Let's look at the starting design, a 94-residue minibinder, and at how it sat on its target, a bacterial cytidyltransferase-related domain protein.

The target sequence was: MREKHKIGVIHGRFQGLHNGHLEYLLEGKKRCERLIIGITNYTGNTKDERISRIDTHRLDSTANPFTFFERLEMIRAALLGEGICESEFTIVPFPIETPDLLFNFVPKDAVFFMTIYDDWGRDKFKTLSDLGVNVEVMWERTPEQKPISGSLLRKTIAEGGNWENLVPSSVADYIKEHDLCGRIADGK

The binder started as: MKERVVAGVIELAKNPENAEDAFEHAALAIDYVGAKDDDDRDDLMDFLKEELDAKLGEGTFAEYLKKRKVVPRKEAEERIEEMLEKAEEEAEKR

Structure prediction before any mutation:
């Protein structure tokens, strides 16, 4: 039996933590003693695009309703709700656009866990491997096997649907306790 | 780059005669352009599916994707540039 890795890394945007994210986080935690969860901070807008003026605001505004702190608290609550001790994970900013800065937040010898659903994932694996990053693929599946998306969650919240079934109960509690559903509806 | 490609898809989709070009440009965007992580890619895919279904008919992009074959990356890069030029031409007609 192979020893667990000392440190594993998973990253995502987590603009609502859903049950698909939890599966991913739990699989990563099984493979390491300590899990680092990197939260990506997307801020990219291209200026003065000749065509872009009409619909890029809708893509950005509906996709990023939660602050970094709120996303951190959702992840923390979900992992604690699964019985994972606080000493077993650390949540950090993850500057994925600036690879030189990644190792300010994670050890260089950590193992990056990823999953593959299509050629985009295979390309990402090659890119990370070419940079010398220690990468481990946790599973390869088809796109049809991807259970939930962040946009489905946010749309379901905005429409008043049964969004609670899409997230861990601890995350649902956090969203309700902090009255966050209205924030998504306001982005409509 | 991602915003330019998205805007190009939307512009092409305004004219139903460009439907297949819009679908392929969207597929190339989803596969090769601008996504930082799995979450970002999922959002891009869902957004483009929603926009194309609204402009070109419910379910039509999904049917296109079932028949589509993934192109090599070098070909995809060339095709993206061609589609950006075509989208600019369509925009200038308005």
């Amino acid at each position: 039996m192979r020893e667990k890795h000392k440190i594993g890394v998973i990253h995502g945007r987590f603009q609502g933590l859903h049950n698909g994210h939890l599966e991913y986080l739990l699989e990563g935690k099984k493979r390491c003693e300590r899990l680092i969860i990197g939260i990506t901070n997307y801020t990219g807008n291209t200026k003065d695009e000749r065509i872009s003026r009409i619909d890029t605001h809708r893509l950005d505004s509906t996709a990023n309703p939660f602050t970094f702190f709120e996303r951190l608290e959702m992840i923390r609550a979900a992992l604690l709700g699964e019985g994972i001790c606080e000493s077993e994970f650390t949540i950090v900013p993850f500057p994925i656009e600036t690879p030189d800065l990644l190792f300010n937040f994670v050890p260089k010898d950590a193992v990056f866990f990823m999953t593959i659903y299509d050629d985009w994932g295979r390309d990402k694996f090659k890119t990370l491997s070419d940079l010398g990053v220690n990468v481990e693929v946790m599973w390869e599946r088809t796109p049809e096997q991807k259970p939930i998306s962040g946009s489905l969650l946010r749309k379901t919240i905005a429409e008043g649907g049964n969004w609670e079934n899409l997230v861990p109960s601890s995350v649902a509690d956090y969203i309700k306790e902090h009255d966050l559903c209205g924030r998504i509806a306001d982005g409509k | 780059m991602k915003e330019r490609v998205v805007a190009g898809v939307i512009e092409l989709a305004k004219n139903p005669e460009n439907a297949e070009d819009a679908f392929e440009h969207a597929a190339l965007a989803i596969d090769y352009v601008g996504a930082k992580d799995d979450d970002d890619r999922d959002d891009l895919m869902d957004f483009l599916k929603e926009e194309l279904d609204a402009k070109l008919g419910e379910g039509t992009f999904a049917e296109y994707l079932k028949k589509r074959k993934v192109v090599p990356r070098k070909e995809a890069e060339e095709r993206i540039e061609e589609m950006l030029e075509k989208a600019e031409e369509e925009a200038e007609k308005r």

Every structure I describe, and every gain, loss or tie, was a computational estimate rather than a measurement.

The binder presented an acidic stretch of its third helix to the target. Its D39 hydrogen-bonded to the target's H21 and to the backbone of R13 and F14. Binder D42 formed a salt bridge with target K146, D43 paired with R13 and R154, and D46 hydrogen-bonded to S151. Positive charges took part too, with the binder's K36, R41 and R73 meeting the target's E97, D118 and D123, respectively. A script chose the substitutions, and each mutant was compared with the current lead, which at first was this design.

So here's the deal with M1R: it was predicted to bind the target worse. The binder's M1 sat in a loop at the start of the chain and had no steady contact with the target. With arginine there, the mutant could not be placed with confidence. There was no old interaction to lose, so the contacts did not explain the drop.

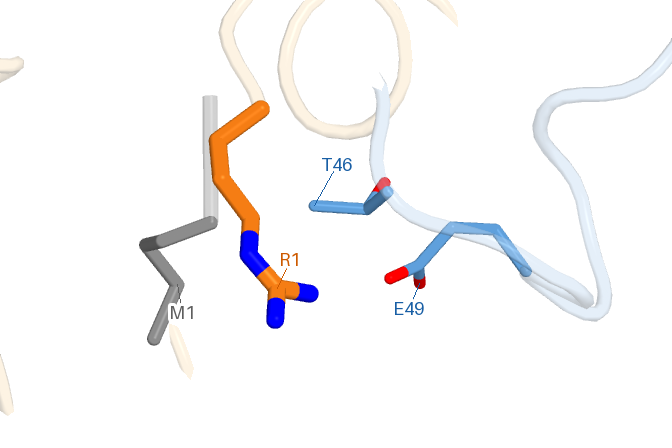
M1R laid onto the earlier design's pose near target T46 and E49, with the old side chain in gray, the new one in orange and target residues in blue. Dashes in these pictures mark polar contacts in a single prediction; only those that persist from model to model count as bonds in the text.

The model said D43A weakened the interface. The binder's D43, in helix 3, had offered its negative charge to the target's R13 and R154. Alanine has only a methyl group to offer, and the mutant had no dependable pose. I would infer that those arginines needed an acidic partner.

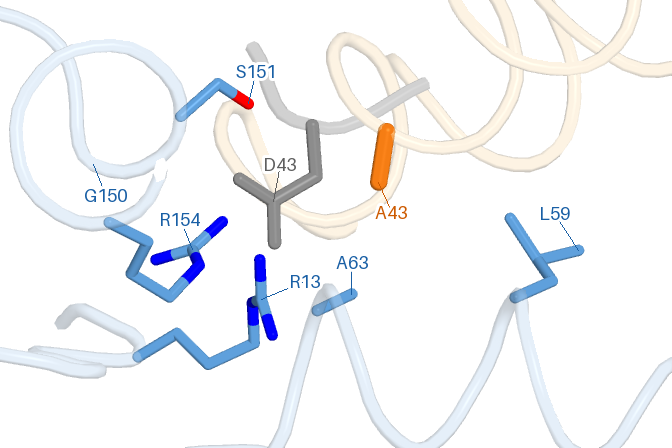
D43A, shown with target R13, G150, S151 and R154.

Next door, D42T was likely detrimental to binding, relative to the current lead. The aspartate had paired with target K146 and rested against S149. Threonine can hydrogen-bond, but it is uncharged, and its branched side chain is less comfortable in a helix. Either could explain why the predicted placement became uncertain.

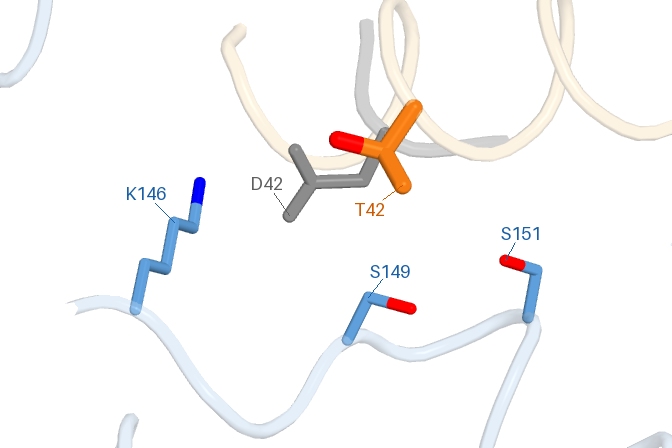
D42T, shown with target K146, S149 and S151.

Taken on its own, M1N appeared to disfavor binding in the prediction. Again a residue with no stable target contact was replaced, and again no trustworthy pose emerged. A small neutral amide had now fared like a long positive side chain, and the contacts accounted for neither.

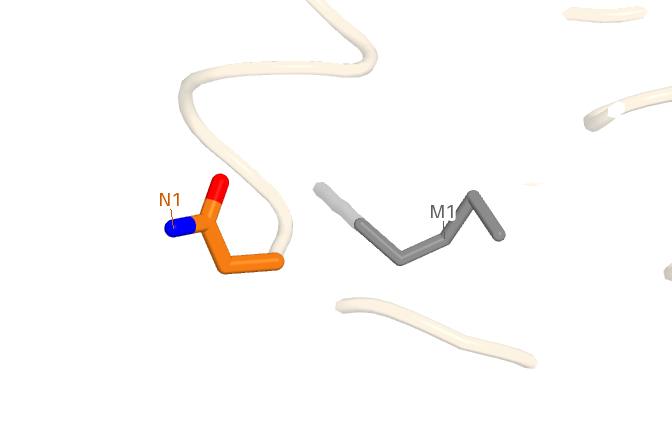
M1N, with no target residue close enough to be drawn.

With D46G, the story was weaker predicted binding. The binder's D46 had both touched and hydrogen-bonded to target S151, and the glycine mutant had no reliable position on the target. Glycine removes the side chain and also tends to loosen a helix, so the cost may have come from the lost bond, a less stable helix 3, or both.

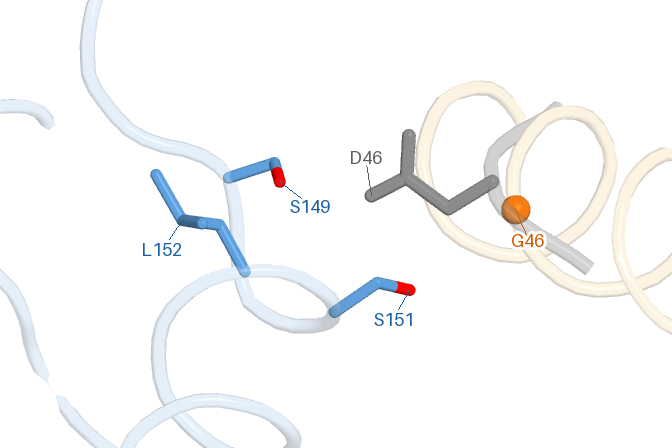
D46G, shown with target S149, S151 and L152.

According to the model, D43L weakened the interface. Leucine is close to aspartate in shape and is at home in helices, but it cannot form salt bridges with the target's R13 and R154. The pose was again in doubt, which suggested that filling the space was not enough.

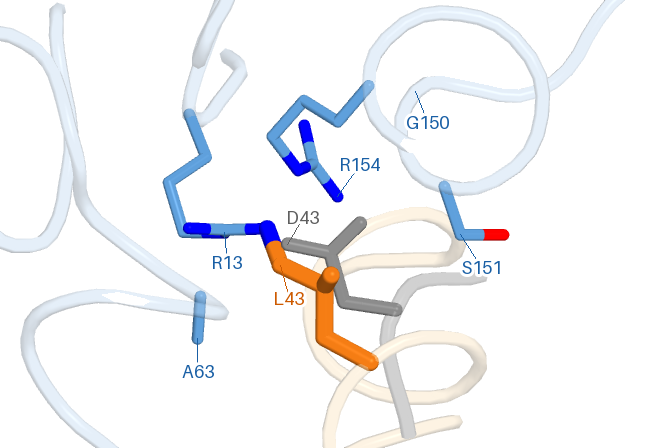
D43L, shown with target R13, A63, S151 and R154.

D43Q was expected to harm binding compared with the current lead. Glutamine is polar and could in principle accept hydrogen bonds from the target's arginines. Yet the model found no convincing arrangement, so polarity without charge did not seem to replace the aspartate.

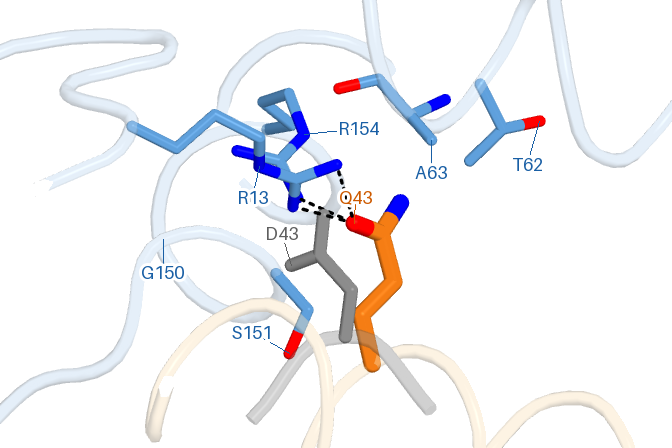
D43Q, shown with target R13, T62, S151 and R154.

By itself, A7S appeared neutral for predicted binding. The binder's A7, in helix 1, had only grazed target I51, and the serine made no lasting contact. Little was lost and nothing was gained, so the starting design remained the lead.

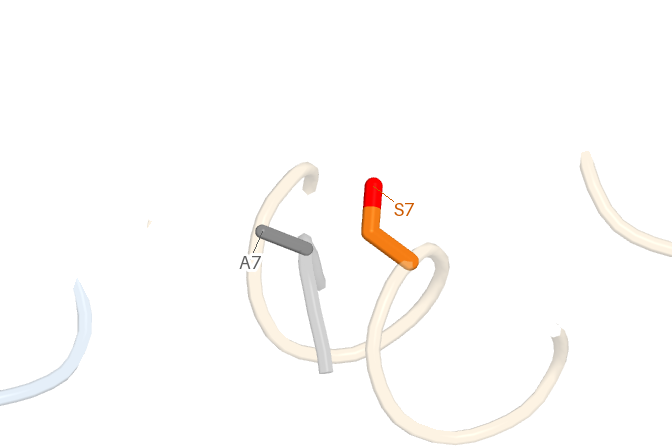
A7S, with the old binder laid onto the new pose and no target residue close enough to be drawn.

As for D43S, it was predicted to bind worse. Serine's short hydroxyl side chain carries no charge for target R13 and R154, and this mutant also lacked a credible pose. Alanine, leucine, glutamine and serine differ widely in size and polarity, but all are neutral. The simplest reading was that binder position 43 needed its negative charge.

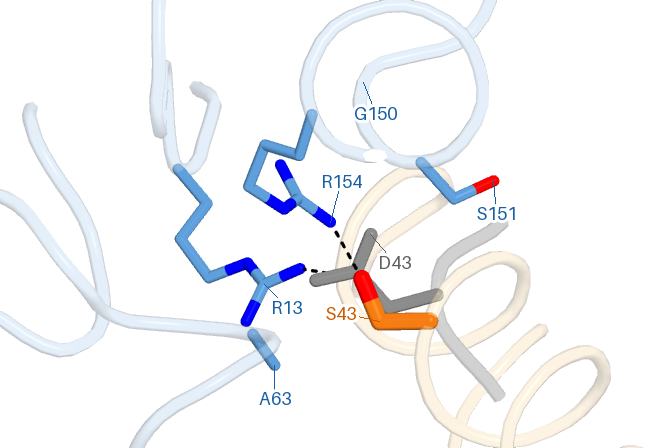
D43S, shown with target R13, G150, S151 and R154.

The model had R41M weakening the interface. The binder's R41 had done double duty in helix 3, forming a salt bridge with target D118 while lying against W120. Methionine keeps a long side chain that might pack on a tryptophan, but it gives up the charge. The placement became unreliable, and I suspect the pairing with D118 was missed.

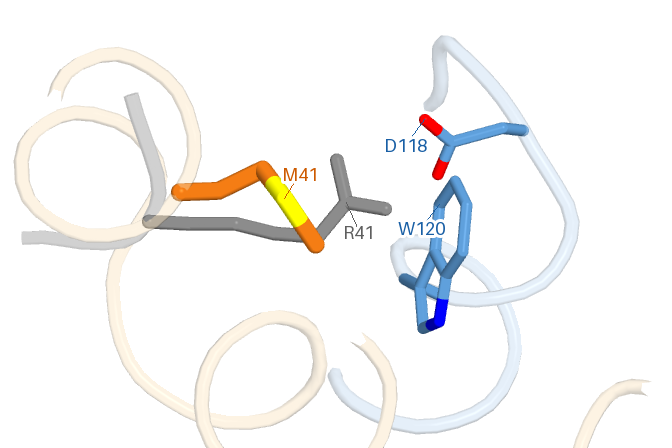
R41M, shown with target D118 and W120.

Relative to the current lead, R4Y was likely neutral for binding. The binder's R4, in the opening loop, had sat near target R50, where like charges would repel. Tyrosine removed that repulsion and packed against target I51. Elsewhere, binder A7 met target T56 and binder D37 met G12. Those changes sounded helpful, but they brought no predicted advantage, and the substitution was not kept.

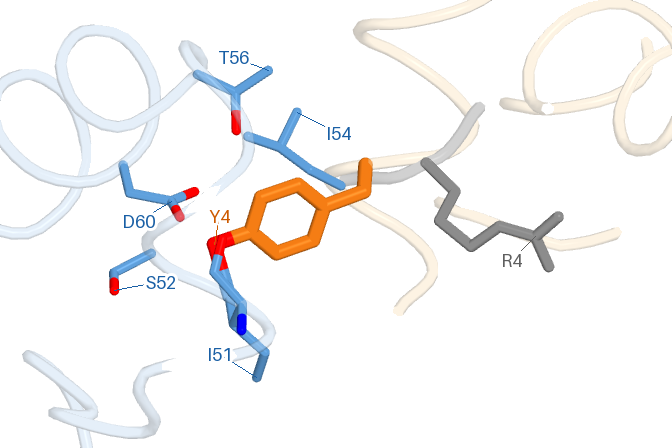
R4Y, with the old binder laid onto the new pose, shown with target I51, S52, I54 and T56.

On its own, K36P appeared binding-neutral in the calculation. The binder's K36, in helix 2, had packed against target I96 and E97 and formed a salt bridge with E97. Proline held on to I96 alone. Meanwhile binder D37 gained contact with target G12 and a hydrogen bond to the R13 backbone, and binder D38 reached W120. Either the salt bridge was worth little or the neighbors made up for it. The lead stayed as it was.

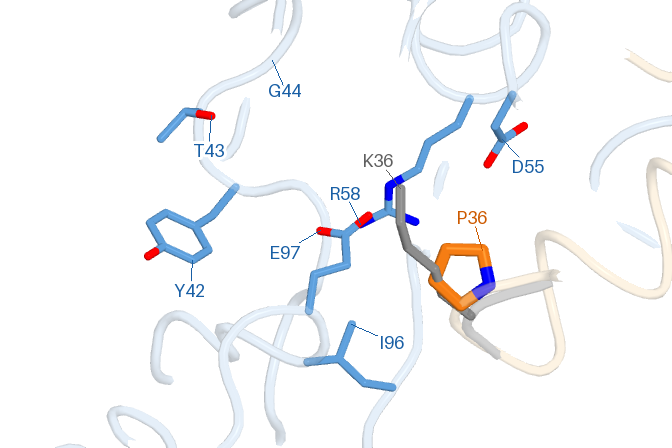
K36P, shown with target Y42, I96 and E97.

The verdict on R4K was about the same predicted binding. Lysine kept the positive charge but no longer sat close to target R50, and it just brushed I51. With arginine, tyrosine and lysine all faring alike, binder position 4 seemed to matter little in this design.

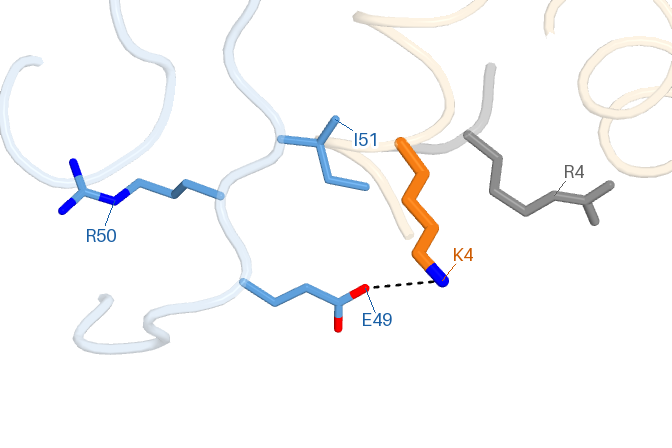
R4K, shown with target E49, R50 and I51.

The model said K36W strengthened the interface, and by a large margin. The lysine's salt bridge with target E97 disappeared. In exchange, the tryptophan packed against target I96, P99, T127 and L131, and a backbone hydrogen bond linked it to H11. Farther along the binder, R73 gained packing and a hydrogen bond with target T127, plus a salt bridge with D130.

Why might that have worked? Isoleucine, proline and leucine make a nonpolar surface, which a broad indole ring can cover well. Lysine and proline at binder position 36 had reached only I96 of that patch, so the gain plausibly came from covering more of it, helped by the new R73 contacts. K36W became the current lead.

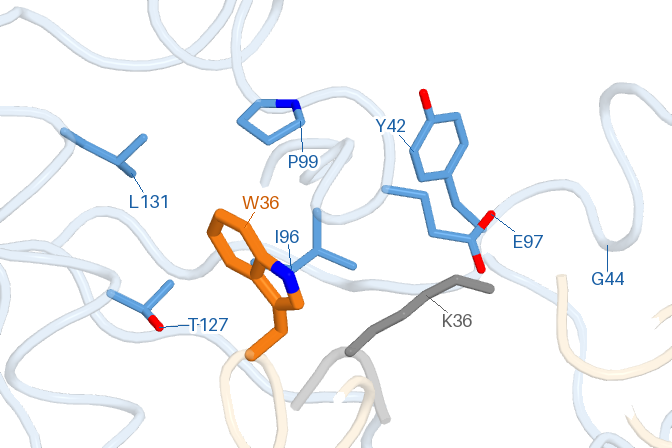
K36W, shown with target I96, E97, P99, T127 and L131.

A7D was likely beneficial for binding, relative to that new lead. In the K36W design, binder A7 had packed against target I54. The aspartate only skimmed T56, but the binder's pose shifted. Binder K2 and R4 came to rest against target R53, although this put K2 near a like charge. Binder E3 left its unfavorable position near target D60, R4 let go of I51, and binder E51 lost its salt bridge with R58.

The aspartate's own contact did not explain the gain. Serine had made no difference here, albeit in the starting design, so perhaps the added charge encouraged the repositioning. A7D was carried forward alongside K36W.

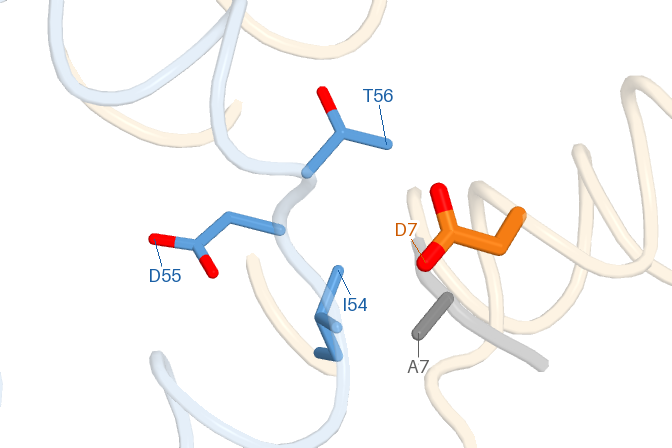
A7D, shown with target I54, D55 and T56.

Considered alone, V70F appeared to disfavor binding when modelled on that lead. The binder's V70, in a loop, had packed against target D119 and W120. Phenylalanine kept those contacts and extended to D123. Binder D39 gained a backbone hydrogen bond to target R13, and binder K74 a salt bridge with D130. However, binder K2 came away from target R53, and the backbone hydrogen bond between binder A35 and target T127 was lost. The larger ring, set among acidic residues, may have nudged the binder out of its better fit. Valine stayed.

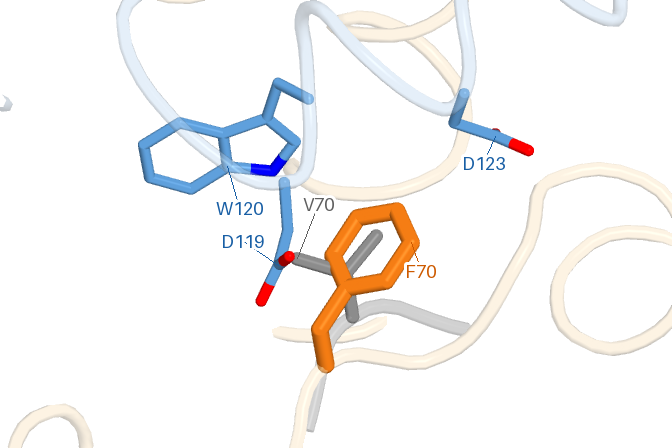
V70F, shown with target D119, W120 and D123.

The best design overall was therefore A7D/K36W. It was predicted to bind far better than the starting design, with a confidently modelled interface.

Its sequence was: MKERVVDGVIELAKNPENAEDAFEHAALAIDYVGAWDDDDRDDLMDFLKEELDAKLGEGTFAEYLKKRKVVPRKEAEERIEEMLEKAEEEAEKR

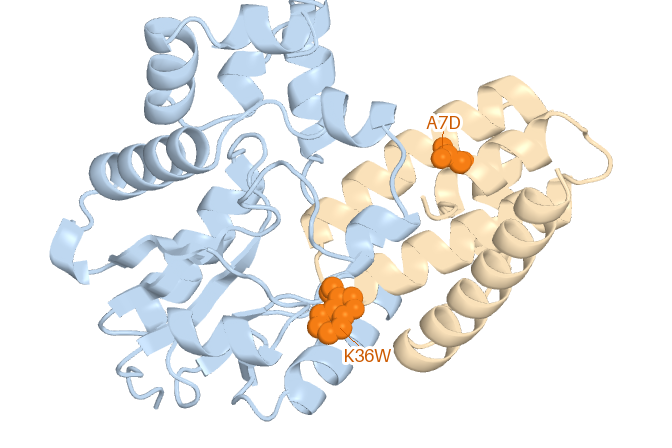
The whole final complex, with the target in pale blue, the binder in pale orange and the A7D and K36W side chains as orange spheres.

So what did this target want? The predictions favored a charged helix 3, with aspartate at binder position 43 for target R13 and R154, aspartate at 42 for K146, aspartate at 46 for S151, and arginine at 41 for D118 and W120. Binder D39 kept its hydrogen bonds around target R13, F14 and H21, though it was never varied. Beside that polar core, they favored a large aromatic side chain, tryptophan, at binder position 36, against the patch around target I96 and T127. Aspartate was preferred at binder position 7, apparently through its effect on the pose, and the compact valine at 70, while position 4 tolerated both changes tried.

The predictions argued against neutral replacements for the charged residues tested in helix 3, against phenylalanine at binder position 70 and, for reasons the contacts never revealed, against arginine or asparagine in place of the binder's M1.